Changing an antibody's interface with Niabella acylphosphatase

The starting design is an antibody Fv: VH: QVQLQQWGAGLLKPSETLSLTCGVYGESFRYFTVSWVRQPPGKRLEWIGEIYDDGETSYHPSLKSRVTISLDMSKNQFSLNLTSVTAADTAVYFCARFDHTGNTVSAPWGQGTLVTVSS VL: DIQMTQSPSFVSASVGDRVTITCRASQGIFNNLAWYQQKPGKAPKLVIYAADELQSGVPSRFSGSGSGTEFTLTISSLQPEDFATYYCQHYRFLSSFGQGTKLEIK

Its target is acylphosphatase from Niabella: MKTKKIVITGKVQGVFFRKSAKEQADIMGILGTAENQSDGSVLIYAAGDEEPLQRFTDWCRKGPANATVTQVEVTDVPETQEYRWFEILG

Structure prediction before any mutation:
């Protein structure tokens, strides 16, 4: 299991990005969090097995239908938290 | 902790607009969603819709054309407007919040408002 | 839309009995399932969230289980104050409630 920090930039707030990400994560078995940032980006911590985690990351590059994703920054991070499911934080 | 109080007119005539307000007290509102739910007398709970902290809304398809849920962050208030009411809209209306931050869930409900649409 | 179907619609049971209520979703909802208790004239009260997590302040005789499409609420030893109607709710997009299960204690 790996954890990625994913920062999504563009028209990504007010378009159900966080809710849609949770639905995708639940389908793919991805744990973690999604949170809107004050700079207009969406921050996701995603934890899972390598192959599902890559599929989830690829989905983030598209986002939901009303989103316009201009950049996705992905960073591997240490597993410092235990997630029980995928949550929307705010 | 977090408390919800609701208010608005409880007696309407057909074709009028139902308008209810829900105030959120005790904590900042920024990390919550608020739902409106109704219960016709003796019937099941019916989800109406929800609003997120950034203004995103989702409505039950059968009500989508008549319903608006709005948010006033400066007052920590949510409102429900349902246009063109009929007797079928007679119900107790609740606002509810579902806080899913971390390990603790807070799910307070308003006290309920009976709305009666006369014939 | 995801339809929620509860069974049974009505339970009559004695103090001390074990009661199980089932909720089925028409599509997979993972663990996005809550159970509520509602007494006459009152707002619903959250009992279980995330399918199996006990809400703070709820007696440990309540438990939830299930994932995907089938979920249960169990009361291990029924008490007089447990008389109520119980609802399940999914909280995915376009949330909905089951039709309710009325629990009467004889």

Numbering is sequential along each chain. All structures and outcomes here come from computed predictions, not laboratory measurements.

The acidic CDR-H2 loop faces a basic patch: heavy-chain E50 forms a salt bridge with target K19, while D53, D54 and E56 pair with target R18. Light-chain F30, N32, R92 and F93 lie along the same target helix, between K19 and D26. Light-chain A50 and E53 rest against target W85, and E53 also pairs with target R84. This design is the first incumbent, the running best from which each mutant is made.

1. What follows from heavy-chain H to M at position 100 and light-chain F to N at position 93? H100 grazes target E87 and I88, while F93 lies against target F16, K19 and E23. The predicted effect is strongly negative, and the mutant has no reliable pose. Losing F93's nonpolar surface may contribute.

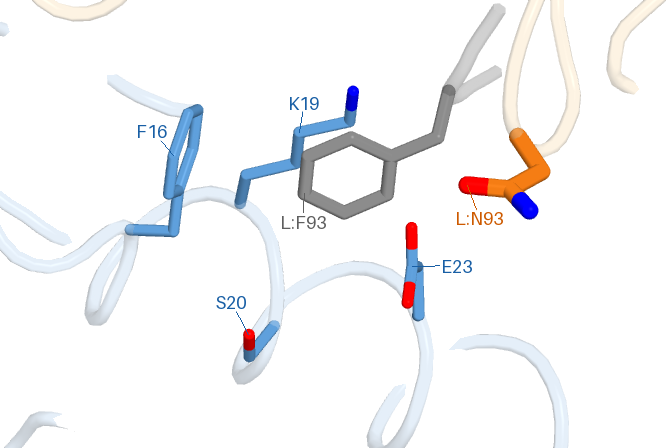
Light-chain F to N at position 93 is shown beside target F16, K19 and E23, with the old side chain gray, the new one orange and target residues blue. Only one of the repeated predictions is pictured each time, with dashes for its possible hydrogen bonds; only those that persist from model to model count as bonds in the text.

2. What about heavy-chain Y to K at position 31 and H to Y at position 100, with light-chain R to I at position 92? Y31 and H100 skim the target's C-terminal residues, and R92 forms a salt bridge with target E23. The prediction is sharply negative, leaving the placement uncertain. Isoleucine cannot pair with E23, which is one plausible cost.

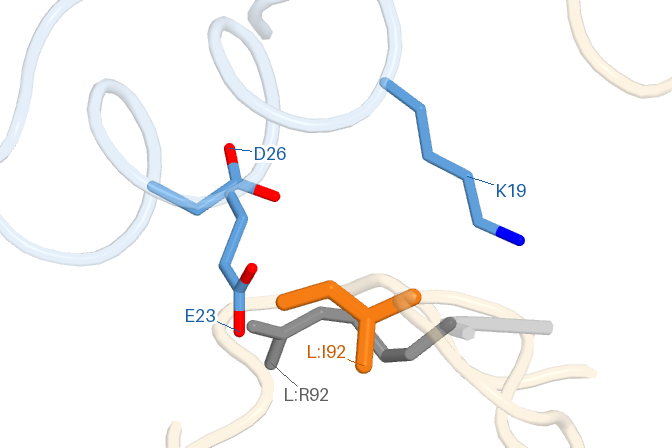
Light-chain R to I at position 92 is shown with target K19, E23 and D26.

3. How do light-chain A to E at position 50 and F to W at position 93 fare? A50 touches target W85, and F93 covers target F16, K19 and E23. They have a large negative predicted effect, and no dependable pose emerges. Both side chains grow, so crowding is possible.

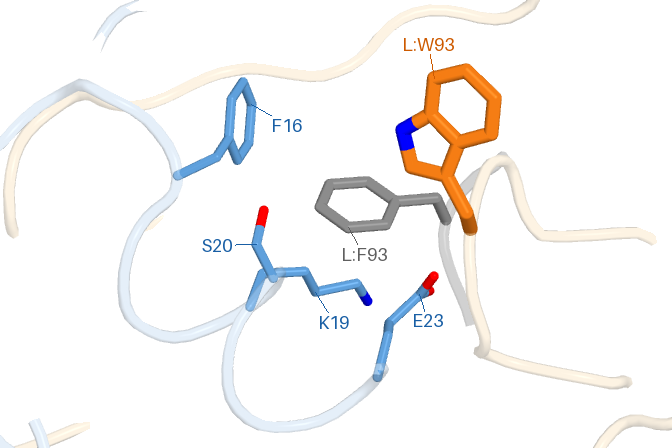
Light-chain F to W at position 93 is overlaid on the earlier pose, near target F16, K19 and E23.

4. What if the light chain takes F to L at position 30, N to E at position 31 and A to P at position 50? F30 leans on target D26, while A50 and, faintly, N31 meet target W85. The predicted effect is heavily negative. With no trustworthy pose, loop distortion by proline or repulsion near D26 are only guesses.

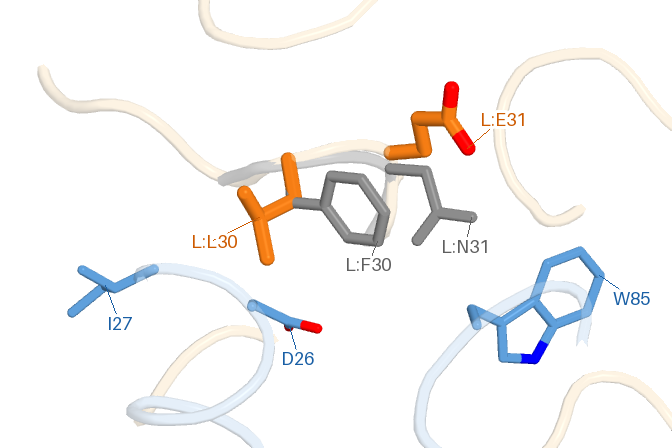
Light-chain F to L at position 30 and N to E at position 31 are overlaid on the earlier pose, with target D26, I27 and W85.

5. What comes of heavy-chain E to K at position 50 with light-chain Y to H at position 91? E50 pairs with target K19, which Y91 only brushes. The result is strongly negative, with no settled pose. The charge reversal probably turns attraction to K19 into repulsion.

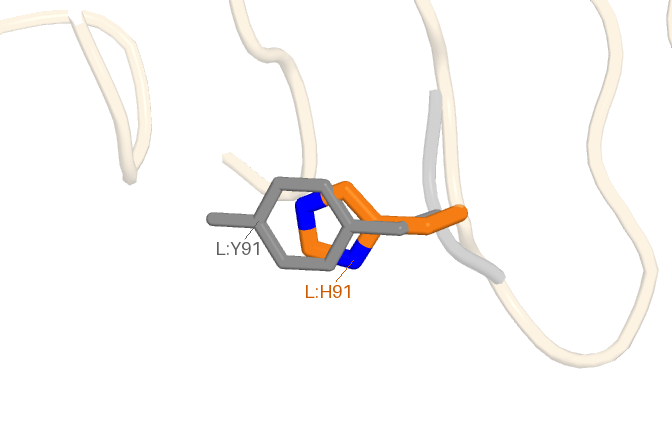
Light-chain Y to H at position 91 is overlaid on the earlier pose, with no target residue near enough to draw.

6. What do heavy-chain Y to E at position 52 and D to Y at position 99 do? Y52 lies against target K19 and hydrogen-bonds to it; D99 has no consistent target contact. The predicted effect is positive, and both changes enter the incumbent. E52 touches target F16 and forms a salt bridge with R18, while heavy-chain E56 loses its own R18 bridge and its hydrogen bond to the F16 backbone. The new charge pairing may explain the gain, though Y99, also without consistent contact, could act indirectly.

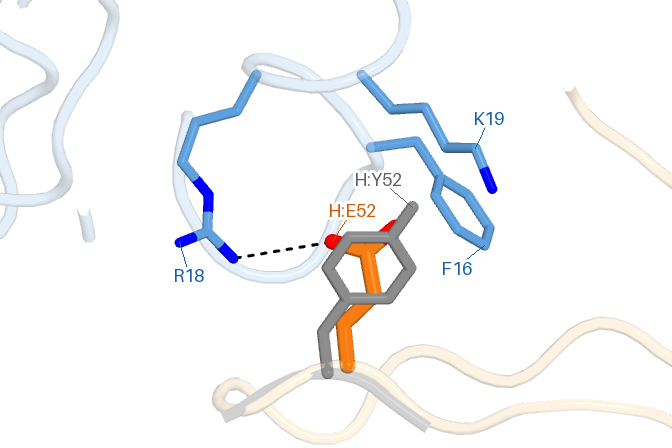
Heavy-chain Y to E at position 52 is shown with target F16, R18 and K19.

7. How about heavy-chain E to Y at position 50 and Y to D at position 99? E50 pairs with target K19, and Y99 has no lasting partner on the target. The predicted effect is sharply negative, and the pose is uncertain. The starting design accommodates D99, so losing the K19 salt bridge is the likelier cause.

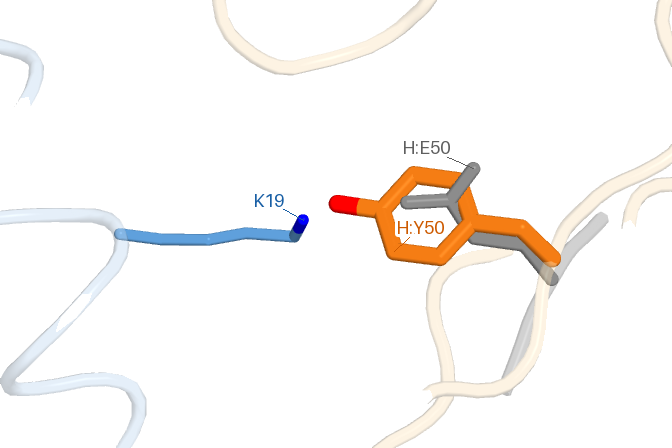
Heavy-chain E to Y at position 50 is shown with target K19.

8. What happens with light-chain F to Y at position 30 and F to M at position 93? F30 contacts target D26, and F93 contacts target F16, K19 and E23. The prediction is positive, making this mutant the incumbent. Y30 reaches target I27 as well as D26. M93 lies against K19 and E23, its backbone hydrogen-bonding to K19. Elsewhere, heavy-chain D54 and E56 gain packing against target G14 and V15, and light-chain N32 gains a hydrogen bond to target K22. Flexible, nonpolar methionine may fit this helix better than asparagine or a ring, but neither change is tested alone.

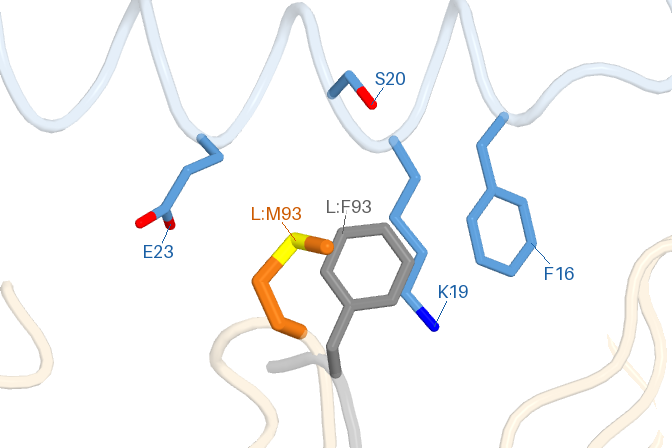
Light-chain F to M at position 93 is shown with target F16, K19 and E23.

9. Where do heavy-chain E to Q at position 52 and S to G at position 58 lead? E52 pairs with target R18, and S58 grazes target F16 and K19. The predicted effect is negative. Q52 keeps only glancing contacts, G58 has no stable ones, and heavy-chain R30 loses a salt bridge to target E35. Glutamine is close to glutamate in shape, suggesting that the charge matters.

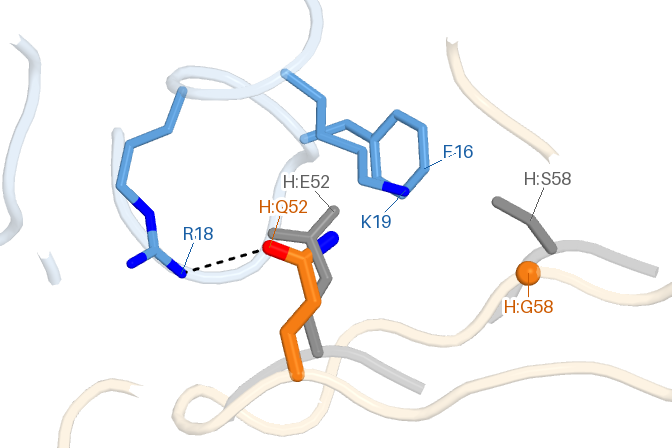
Heavy-chain E to Q at position 52 and S to G at position 58 are shown with target F16, R18 and K19.

10. What results from heavy-chain Y to Q at position 31 and E to D at position 52? Y31 now nestles against target R18, I88, L89 and G90, while E52 pairs with R18. A large negative effect is predicted. D52 keeps the salt bridge, but Q31 merely brushes L89, and heavy-chain R30 again loses target E35. The missing aromatic packing seems the main cost.

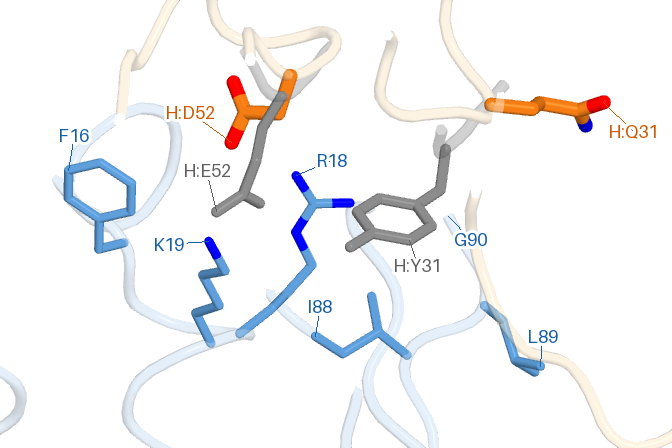
Heavy-chain Y to Q at position 31 and E to D at position 52 are shown with target R18, I88, L89 and G90.

11. How does a mutant with heavy-chain H to S at position 100 and light-chain Y to D at position 49 perform? H100 now hydrogen-bonds to target E87 and the I88 backbone, while framework residue Y49 skims target W85. The prediction is strongly negative, without a reliable pose. Either the lost hydrogen bonds or a charge beside the tryptophan could contribute.

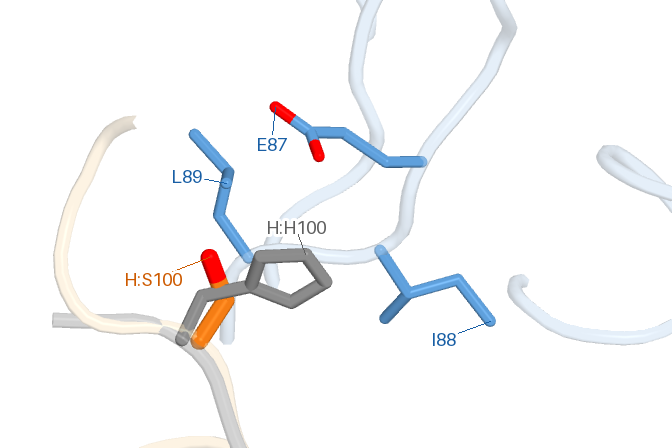
Heavy-chain H to S at position 100 is overlaid on the earlier pose, near target E87, I88 and L89.

12. What of heavy-chain D to S at position 54, with light-chain Y to P at position 30 and D to S at position 52? D54 engages target G14 and R18, Y30 covers target D26 and I27, and D52 pairs with target R84. The predicted effect is heavily negative, and the placement is unresolved. Lost salt bridges and a proline-constrained loop are both plausible causes.

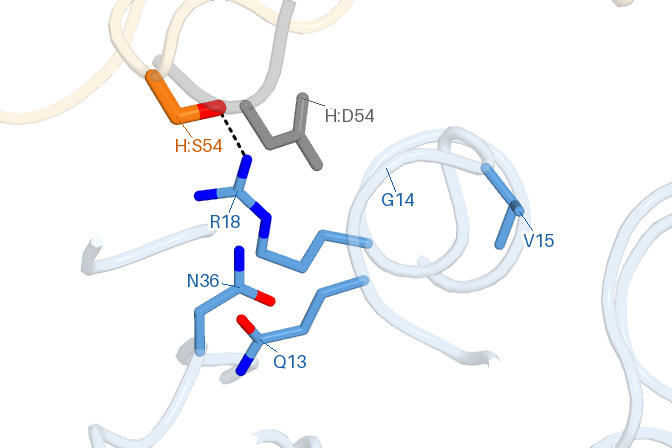
Heavy-chain D to S at position 54 is shown with target G14, R18 and N36.

13. What if heavy-chain E to Y at position 52 and light-chain Y to F at position 30 restore the starting residues? E52 pairs with target R18, and Y30 touches target D26 and I27. The outcome is sharply negative. Y52 rests against target K19 and I88, heavy-chain Y31 loses I88, and F30 contacts only D26. Giving up the R18 salt bridge probably matters most.

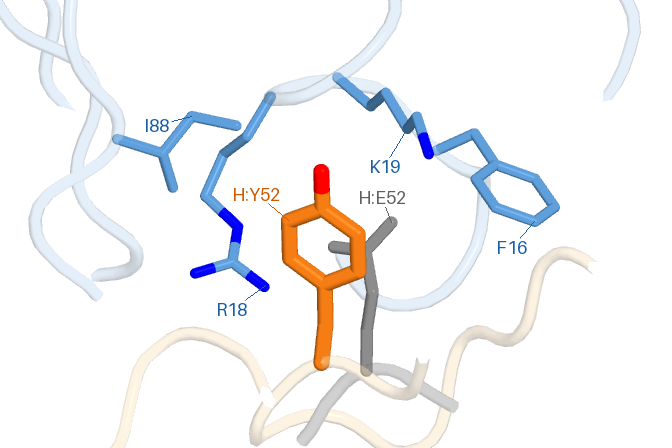
Heavy-chain E to Y at position 52 is shown with target F16, R18, K19 and I88.

14. What do heavy-chain E to W at position 50 and light-chain Y to M at position 49 bring? E50 pairs with target K19, and Y49 lightly touches target W85. They bring a large negative predicted effect and no dependable pose. Like lysine and tyrosine, tryptophan cannot balance K19's charge, a likely common cause.

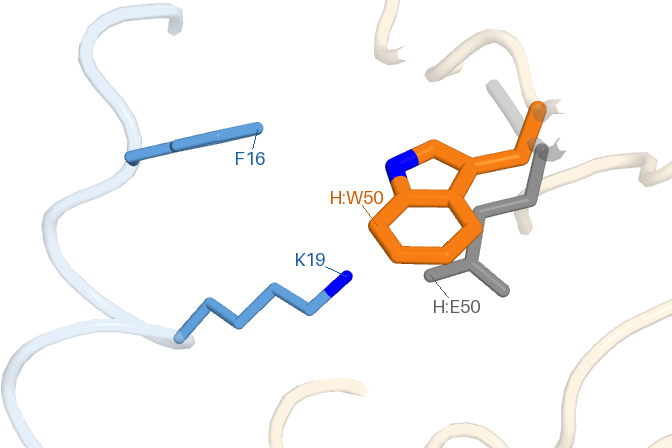
Heavy-chain E to W at position 50 is overlaid on the earlier pose, near target F16 and K19.

15. How does heavy-chain H to T at position 100 combine with light-chain Y to F at position 30 and E to V at position 53? H100 engages target E87, I88 and L89, Y30 covers target D26 and I27, and E53 pairs with target R84. The predicted effect is positive, and the mutant becomes the incumbent. V53 settles against target W85, and F30 keeps D26 and I27. T100 only grazes E87, and heavy-chain R30 loses target E35. Nonpolar packing at W85 may outweigh the lost polar contacts, although the changes cannot be separated.

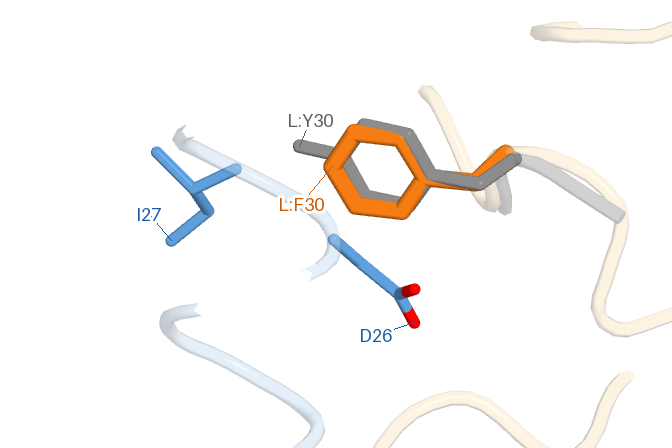
Light-chain Y to F at position 30 is shown with target D26 and I27.

Mutant 15 is the best overall, with a confidently modelled interface and a strongly positive predicted effect relative to the start. It carries forward heavy-chain E52, Y99 and T100, and light-chain V53 and M93.

Its sequence is: VH: QVQLQQWGAGLLKPSETLSLTCGVYGESFRYFTVSWVRQPPGKRLEWIGEIEDDGETSYHPSLKSRVTISLDMSKNQFSLNLTSVTAADTAVYFCARFYTTGNTVSAPWGQGTLVTVSS VL: DIQMTQSPSFVSASVGDRVTITCRASQGIFNNLAWYQQKPGKAPKLVIYAADVLQSGVPSRFSGSGSGTEFTLTISSLQPEDFATYYCQHYRMLSSFGQGTKLEIK

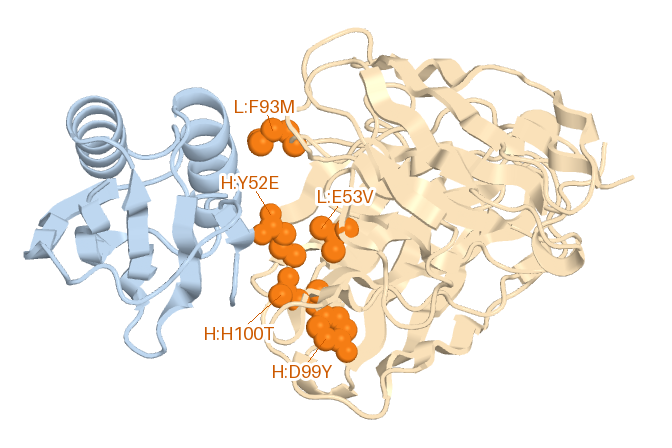
The final complex is shown with the target pale blue, the binder pale orange and side chains that differ from the start as orange spheres.

What does this target want from a binder? The predictions favor acidic side chains facing its basic patch: heavy-chain E50 for target K19, and heavy-chain E52, D53 and D54 for target R18. They also favor aromatic heavy-chain Y31 against the target's C-terminus. On the light chain, they favor F30 and flexible M93 along the target helix, N32 and R92 as partners for target D26 and E23, and a largely nonpolar surface of Y49, A50 and V53 around target W85.

The predictions disfavor removing the acids at heavy-chain positions 50, 52 and 54, or the ring at 31. On the light chain, they disfavor acids at 49 or 50, proline at 30 or 50, and asparagine or tryptophan at 93. Every mutant combines changes, so each single-position preference remains an inference.